# Fitting a nanobody to a RhuM family protein

The site on this RhuM family protein from Eubacteriales poses a problem of mixed chemistry. Aromatic and aliphatic side chains lie among charged and polar groups, spread over helices, strands and loops. A binder has to cover the oily patches without stranding a charge or an unpaired hydrogen-bonding group beside them.

Target sequence: MNEIVLFTDGEKNIEVQVSPDKETVWLTQKQMEELFDVKHVTISEHINNILSSGELDETSVGFSDKSSGGRKPKIYNLDMILSVGYRVNSKRGIAFRRWAKSH

Starting nanobody (VHH): QVQLVESGGGLVQAGDSLRLSCAASGRTSNILILGWFRQAPGKERERVASIKWRTGITDYADSVKGRFTISRDNAKRTLYLQMNTLKPEDTAVYYCAAISINSDLYWGQGTQVTVSS

Co-folded model of the target and the binder:
Amino acid sequence: MNEIVLFTDGEKNIEVQVSPDKETVWLTQKQMEELFDVKHVTISEHINNILSSGELDETSVGFSDKSSGGRKPKIYNLDMILSVGYRVNSKRGIAFRRWAKSH
Amino acid sequence: QVQLVESGGGLVQAGDSLRLSCAASGRTSNILILGWFRQAPGKERERVASIKWRTGITDYADSVKGRFTISRDNAKRTLYLQMNTLKPEDTAVYYCAAISINSDLYWGQGTQVTVSS
Repeated sequence: MNEIVLFTDGEKNIEVQVSPDKETVWLTQKQMEELFDVKHVTISEHINNILSSGELDETSVGFSDKSSGGRKPKIYNLDMILSVGYRVNSKRGIAFRRWAKSH
Repeated sequence: QVQLVESGGGLVQAGDSLRLSCAASGRTSNILILGWFRQAPGKERERVASIKWRTGITDYADSVKGRFTISRDNAKRTLYLQMNTLKPEDTAVYYCAAISINSDLYWGQGTQVTVSS
């Protein structure tokens, strides 16, 4: 079962799922939107391009344990998070990478 | 673009087995992950099992490990859930789900499974 750890930059708090072996972290698309401060459609386009080009494969995507209140049960691992962060050229992506390496 | 249709639900007694099927149609070559979710009245829809389409790697919720088996037949574009040793707490609507390469999420309409004691 994934452990929940908090990433914060003083204004935003993101509950990050850490795998039991601590080899990767998982975020939902909504959490990536919050992390990078970009719109849903922008995140969706980048994820689409990354998967369709073959840059990342099915191992970068998963189902979360729950789906409630219209929430989509899709989660994305660290590789996907960083690839999206690079494409949106986000300072917070850099900070998140550094945080993820220390955990 | 992908349609999912569940079948195989019904009313059974505790200890019985039941096999669910999910037929996938449309642009199924783009499917990355398939899975089963379930939702009991008043509860959140929860993941039961998932399978990576190409590699066949599976994952199960703790509550069903050892009792349920997920499988797929890529040629028939069909996902299965073999449910053994059913318990009343397994009563729910069971949904098939798929994530495609374009990151779209697809759901079936659900099939009711009722386990009486």

Residues are numbered sequentially along each chain, not by an antibody scheme. All structures and outcomes here come from computer prediction, with nothing measured at the bench. Each design adds mutations to the best nanobody so far, called the parent, and is compared with it.

## 1. I33→Q and S50→P

In CDR1, I33 rests on the target strand V61, G62 and F63, while S50 in CDR2 also meets F63. The design ranks far below the parent, and no reliable complex emerges. Glutamine brings a polar amide to an oily contact, and proline may distort the nanobody's backbone.

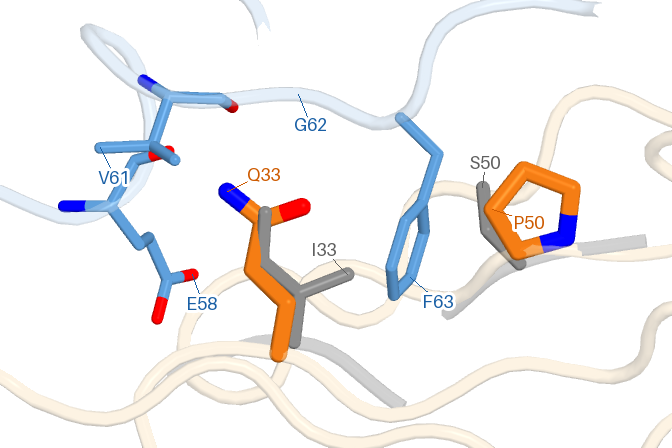
I33→Q and S50→P on the parent's pose, with old side chains gray, new ones orange and target E58, V61, G62 and F63 blue. These views use one predicted model apiece and draw its polar contacts as dashes; only those that persist from model to model count as bonds in the text.

## 2. A97→W and N102→L

Both positions are in CDR3: A97 lies against target F63, and N102 grazes target N48. The pair is predicted to be severely damaging, leaving the binding geometry uncertain. Tryptophan probably cannot fit where a methyl group meets the ring, although the leucine may contribute.

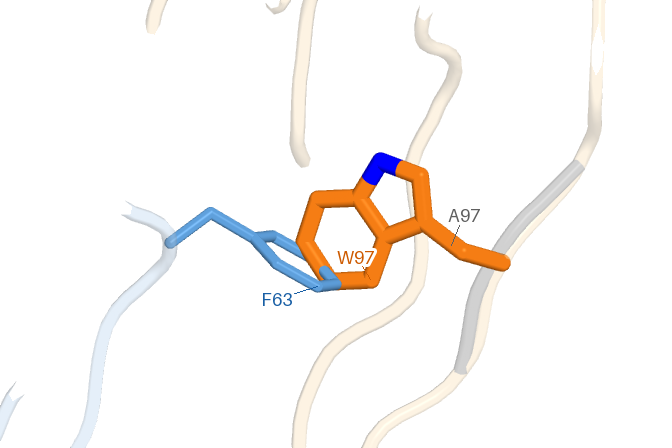
A97→W beside target F63, placed on the parent's pose.

## 3. I33→R and S50→K

The two binder residues contact target F63, with I33 also covering V61 and G62. The modelled interaction gets much weaker, and the nanobody has no dependable placement. Burying long, positively charged side chains here would strip away their water, likely with little compensation.

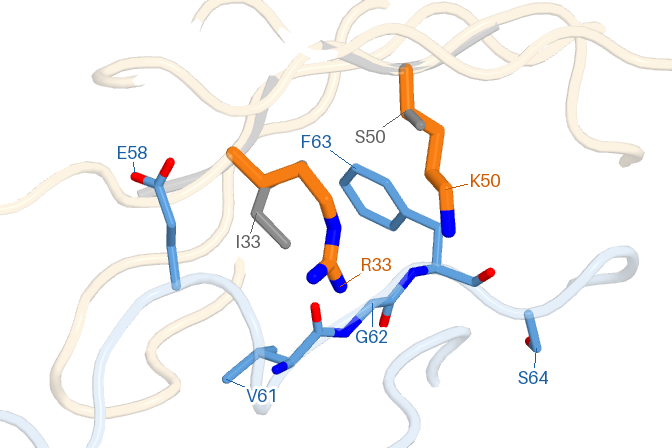
I33→R and S50→K on the parent's pose, near target E58 and V61 through S64.

## 4. S50→M and S103→G

S50 touches target F63. In CDR3, S103 hydrogen-bonds to target K74 and Y76, and its backbone also bonds to K74. This design scores far below the parent, without a credible pose. Methionine may crowd F63, while glycine removes the bonding hydroxyl and loosens the loop.

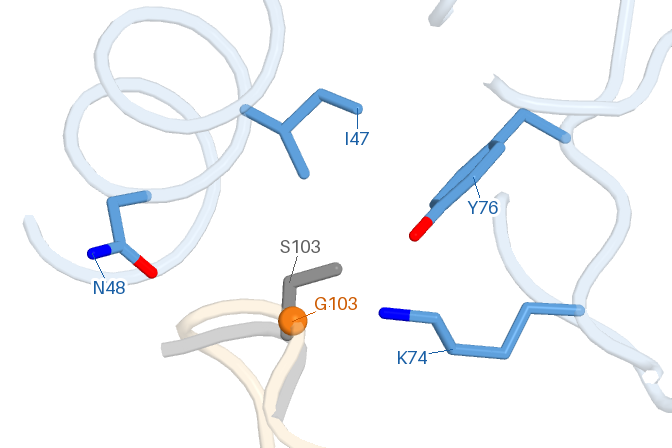
S103→G on the parent's pose, with target I47, N48, K74 and Y76.

## 5. I33→Y and I101→H

I33 covers the target's V61–F63 stretch, and I101 in CDR3 leans on the helical target residues L51 and S52. The combination is computed to be highly unfavorable, and no clear arrangement results. Tyrosine may be too bulky against the strand; histidine's share cannot be separated.

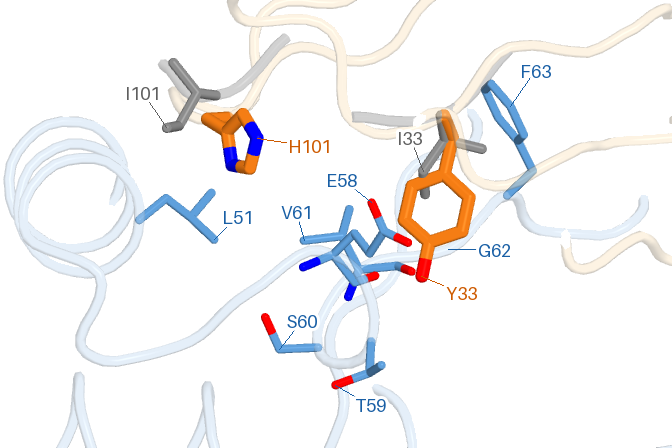
I33→Y and I101→H on the parent's pose, with target L51 and E58 through F63.

## 6. L32→F and S103→G

L32 in CDR1 sits against target L51 and E58, while S103 supplies hydrogen bonds to target K74 and Y76. The design ranks much lower, its docking unresolved. A second setback with G103 suggests that the polar side chain matters, but the larger phenylalanine could also be responsible.

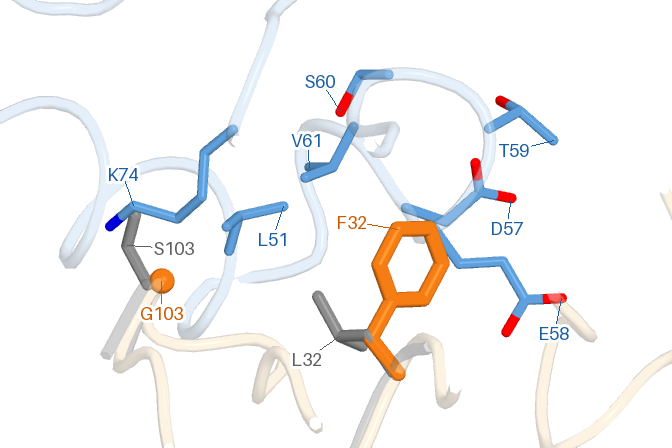
L32→F and S103→G on the parent's pose, with target L51, D57 through V61, and K74.

## 7. I33→K and A98→I

I33 lies along target V61, G62 and F63, whereas A98 in CDR3 only brushes F63. These mutations are predicted to be very damaging and yield no trustworthy complex. Lysine again puts charge at a nonpolar contact, and isoleucine may disturb the base of CDR3.

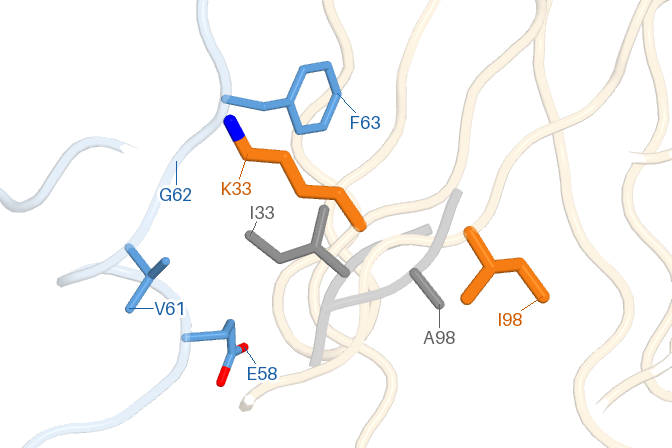
I33→K and A98→I near target E58, V61, G62 and F63.

## 8. L32→N and I33→N

These CDR1 neighbors together cover target L51, E58 and V61 through F63. The modelled interaction weakens sharply, with no settled pose. Asparagine is not far from either in size, so the likelier cost is the loss of hydrophobic surface.

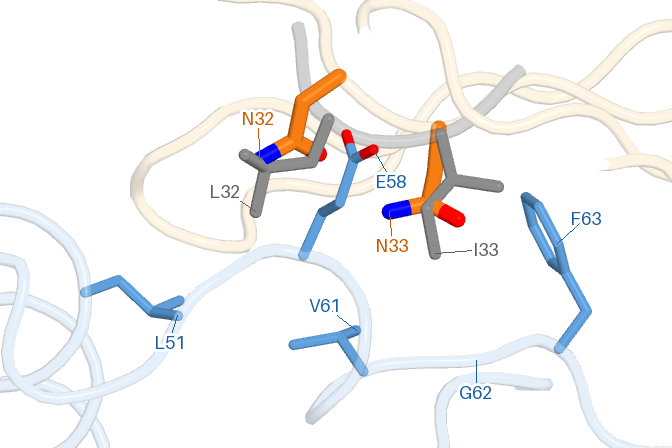
L32→N and I33→N with target L51, E58, V61, G62 and F63.

## 9. I101→K and S103→N

I101 contacts target L51 and S52, and S103 hydrogen-bonds to target K74 and Y76. The design scores above the parent and replaces it.

N103 keeps the hydrogen bonds and adds packing against target I47 and Y76. K101 only skims target N48, L51 and S52, and framework E44 and R45 lose their hydrogen bonds to target S68 and S67. Asparagine's fuller fit is a plausible source of the gain, though neither mutation is tested alone.

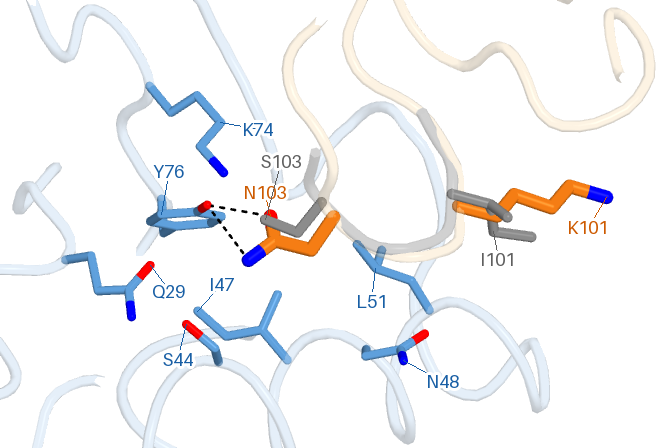
I101→K and S103→N among target residues including I47, N48, L51, K74 and Y76.

## 10. K52→L and N103→R

K52 in CDR2 rests on target E58 and hydrogen-bonds to the backbone of E58 and V61. N103 touches target I47 and bonds to K74 and Y76. The design ranks far lower and cannot be placed with confidence. Leucine cannot donate lysine's side-chain bonds, and arginine may be too long and too positive beside target K74.

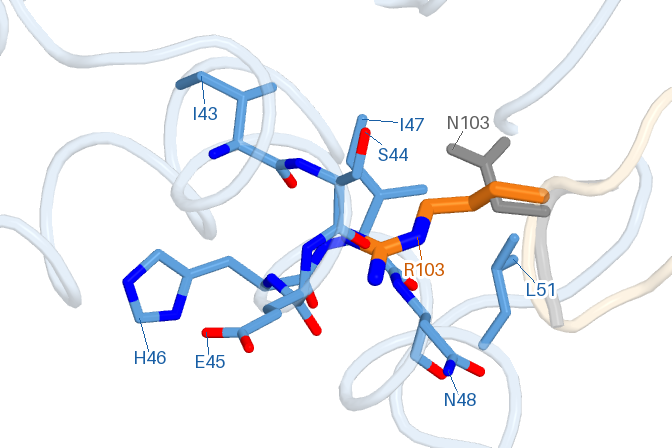
N103→R on the parent's pose, beside target I43 through N48 and L51.

## 11. T55→Q and N102→Y

In this parent, T55 in CDR2 has only slight contact with target E58, as does N102 with target N48 and S52. The pair is predicted to be advantageous and is carried forward.

Q55 hydrogen-bonds to target D57, lies against E58 and bonds to it through the backbone. Y102 settles onto target N48 and S52, and K101 gains a backbone-to-backbone bond with S52. Both larger side chains appear to close gaps at the rim.

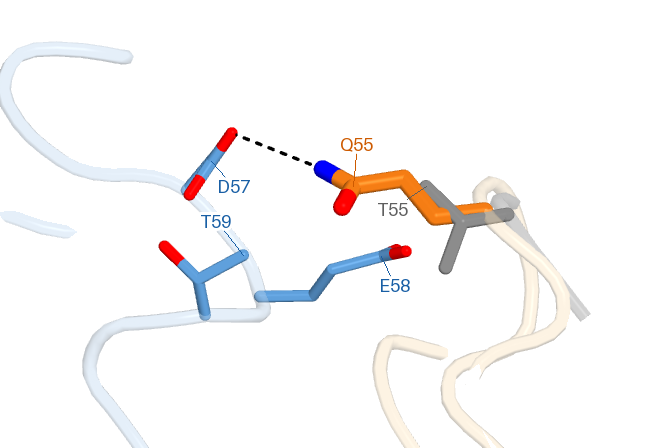
T55→Q with target D57, E58 and T59.

## 12. I33→V and L34→F

I33 now contacts target V61 and F63, and its CDR1 neighbor L34 scarcely reaches F63. The modelled interaction gets stronger, making this design the parent.

V33 packs against F63 alone, F34 remains marginal, and binder S50 loses its contact with F63. These contacts do not explain the gain. Valine does preserve a compact, branched, nonpolar side chain, unlike the earlier replacements at 33.

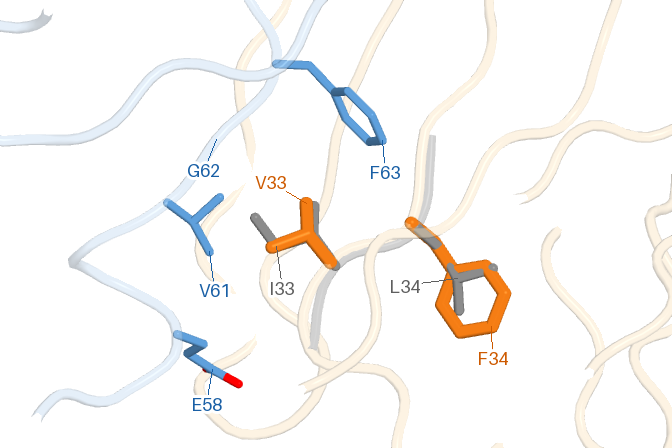
I33→V and L34→F near target E58, V61, G62 and F63.

## 13. I99→E and L105→G

In CDR3, I99 spans target V61, G62, F63 and K74, while L105 covers target F63, P73 and K74. The result is computed to be strongly unfavorable, with no convincing pose. Glutamate might pair with K74, but together the mutations remove much of the hydrophobic cover around F63.

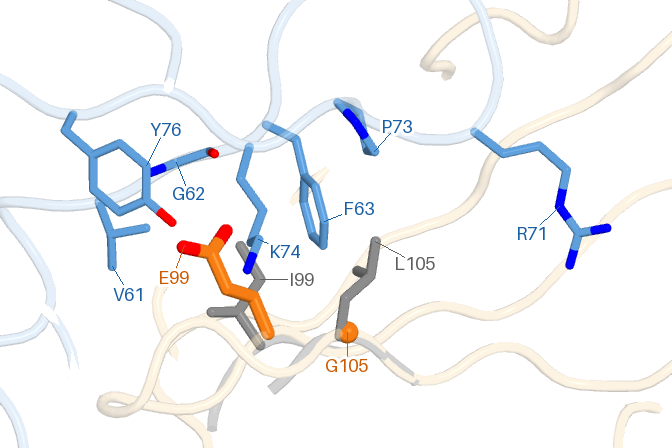
I99→E and L105→G on the parent's pose, with target residues including V61, F63, P73 and K74.

## 14. K52→Q and K101→N

K52 lies on target E58 and bonds to the backbone of target V61. K101 touches target S52 and shares a backbone hydrogen bond with it. The design scores below the parent.

Q52 contacts target E58 and T59 but loses the V61 bond. N101 keeps the backbone link and meets target L51. Binder N103 gains packing on target Y76, while Q55 and Y102 lose their bonds to target D57 and N48. The missing bonds, and the loss of positive charge near E58, may account for the decline.

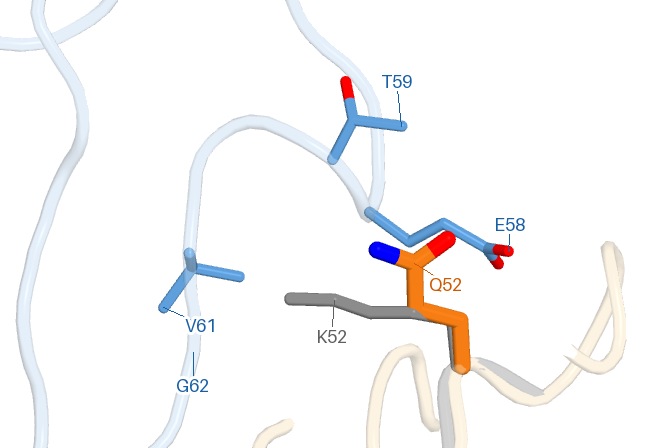
K52→Q with target E58, T59, V61 and G62.

## 15. Q55→T and K101→V

Q55 engages target D57 and E58, and K101 meets target S52 through packing and a backbone bond. The modelled interaction gets weaker, so the parent stays.

T55 hydrogen-bonds to E58 but no longer to D57, and V101 retains only the backbone bond. A new salt bridge between framework R47 and target D65 evidently does not compensate. This fits a benefit from glutamine's reach, though valine may share the cost.

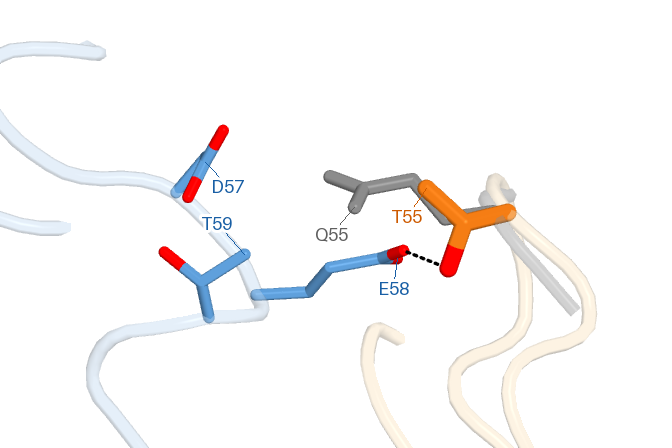
Q55→T beside target D57, E58 and T59.

## 16. V33→Y and L105→F

Both binder residues pack against target F63, and L105 also meets P73 and K74. The design ranks far lower, with no reliable orientation. Both replacements are aromatic and largely nonpolar, so crowding is the likelier problem, consistent with the earlier design containing Y33.

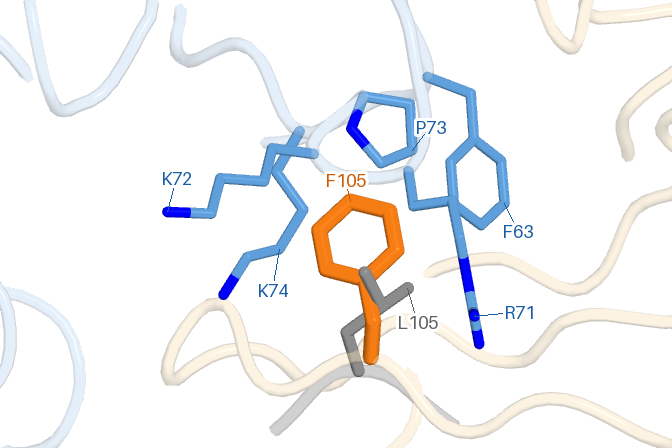
L105→F on the parent's pose, with target F63 and R71 through K74.

## 17. G35→E and Y102→R

G35 in CDR1 lightly touches target F63. Y102 lies across target N48 and S52, its backbone bonding to N48. The mutations are predicted to be severely damaging, and the pose becomes uncertain. Glutamate may force bulk and charge into a tight space near F63, while arginine gives up tyrosine's ring.

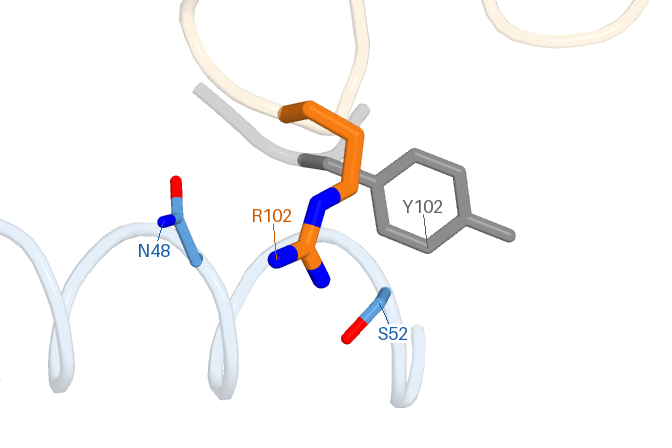
Y102→R with target N48 and S52.

## What this target wants from a binder

Design 12 is the best overall, carrying I33→V, L34→F, T55→Q, I101→K, N102→Y and S103→N. It ranks far above the start, although its predicted interface is only moderately confident.

Final sequence: QVQLVESGGGLVQAGDSLRLSCAASGRTSNILVFGWFRQAPGKERERVASIKWRQGITDYADSVKGRFTISRDNAKRTLYLQMNTLKPEDTAVYYCAAISKYNDLYWGQGTQVTVSS

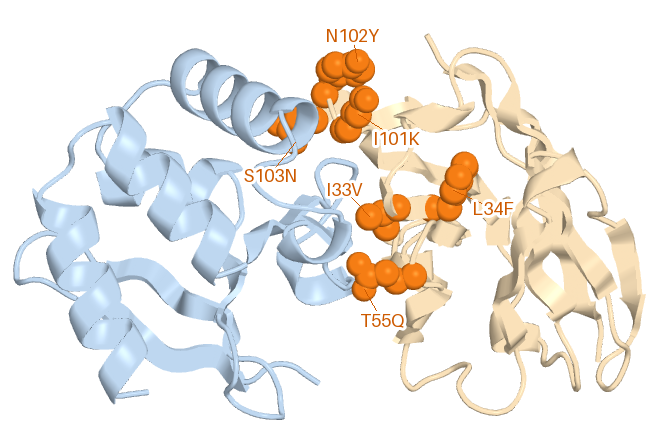
The final complex, with the target pale blue, the binder pale orange and side chains that differ from the start as orange spheres.

The predictions favor a close, nonpolar fit around target F63. Binder V33, A97, I99 and L105 provide it, joined by framework F37 and R47, while L32 covers target L51 and W107 meets target P73. Position 33 appears to suit a compact aliphatic side chain, and 97 a small one.

At the rim, the models favor well-placed polar groups: K52 bonding to the backbone of target V61, R54 forming a salt bridge with target D57, Q55 reaching D57 and E58, and N103 bonding to target K74 and Y76. Y102 lays its ring against target N48 and S52. Position 101 bonds to S52 through its backbone, with lysine present in the highest-ranked design.

The predictions argue against adding charge, polar amides or large rings around F63, and against removing the hydrogen-bonding side chains at 52 and 103. Because every mutation comes paired with another, these preferences remain inferences from the overall pattern.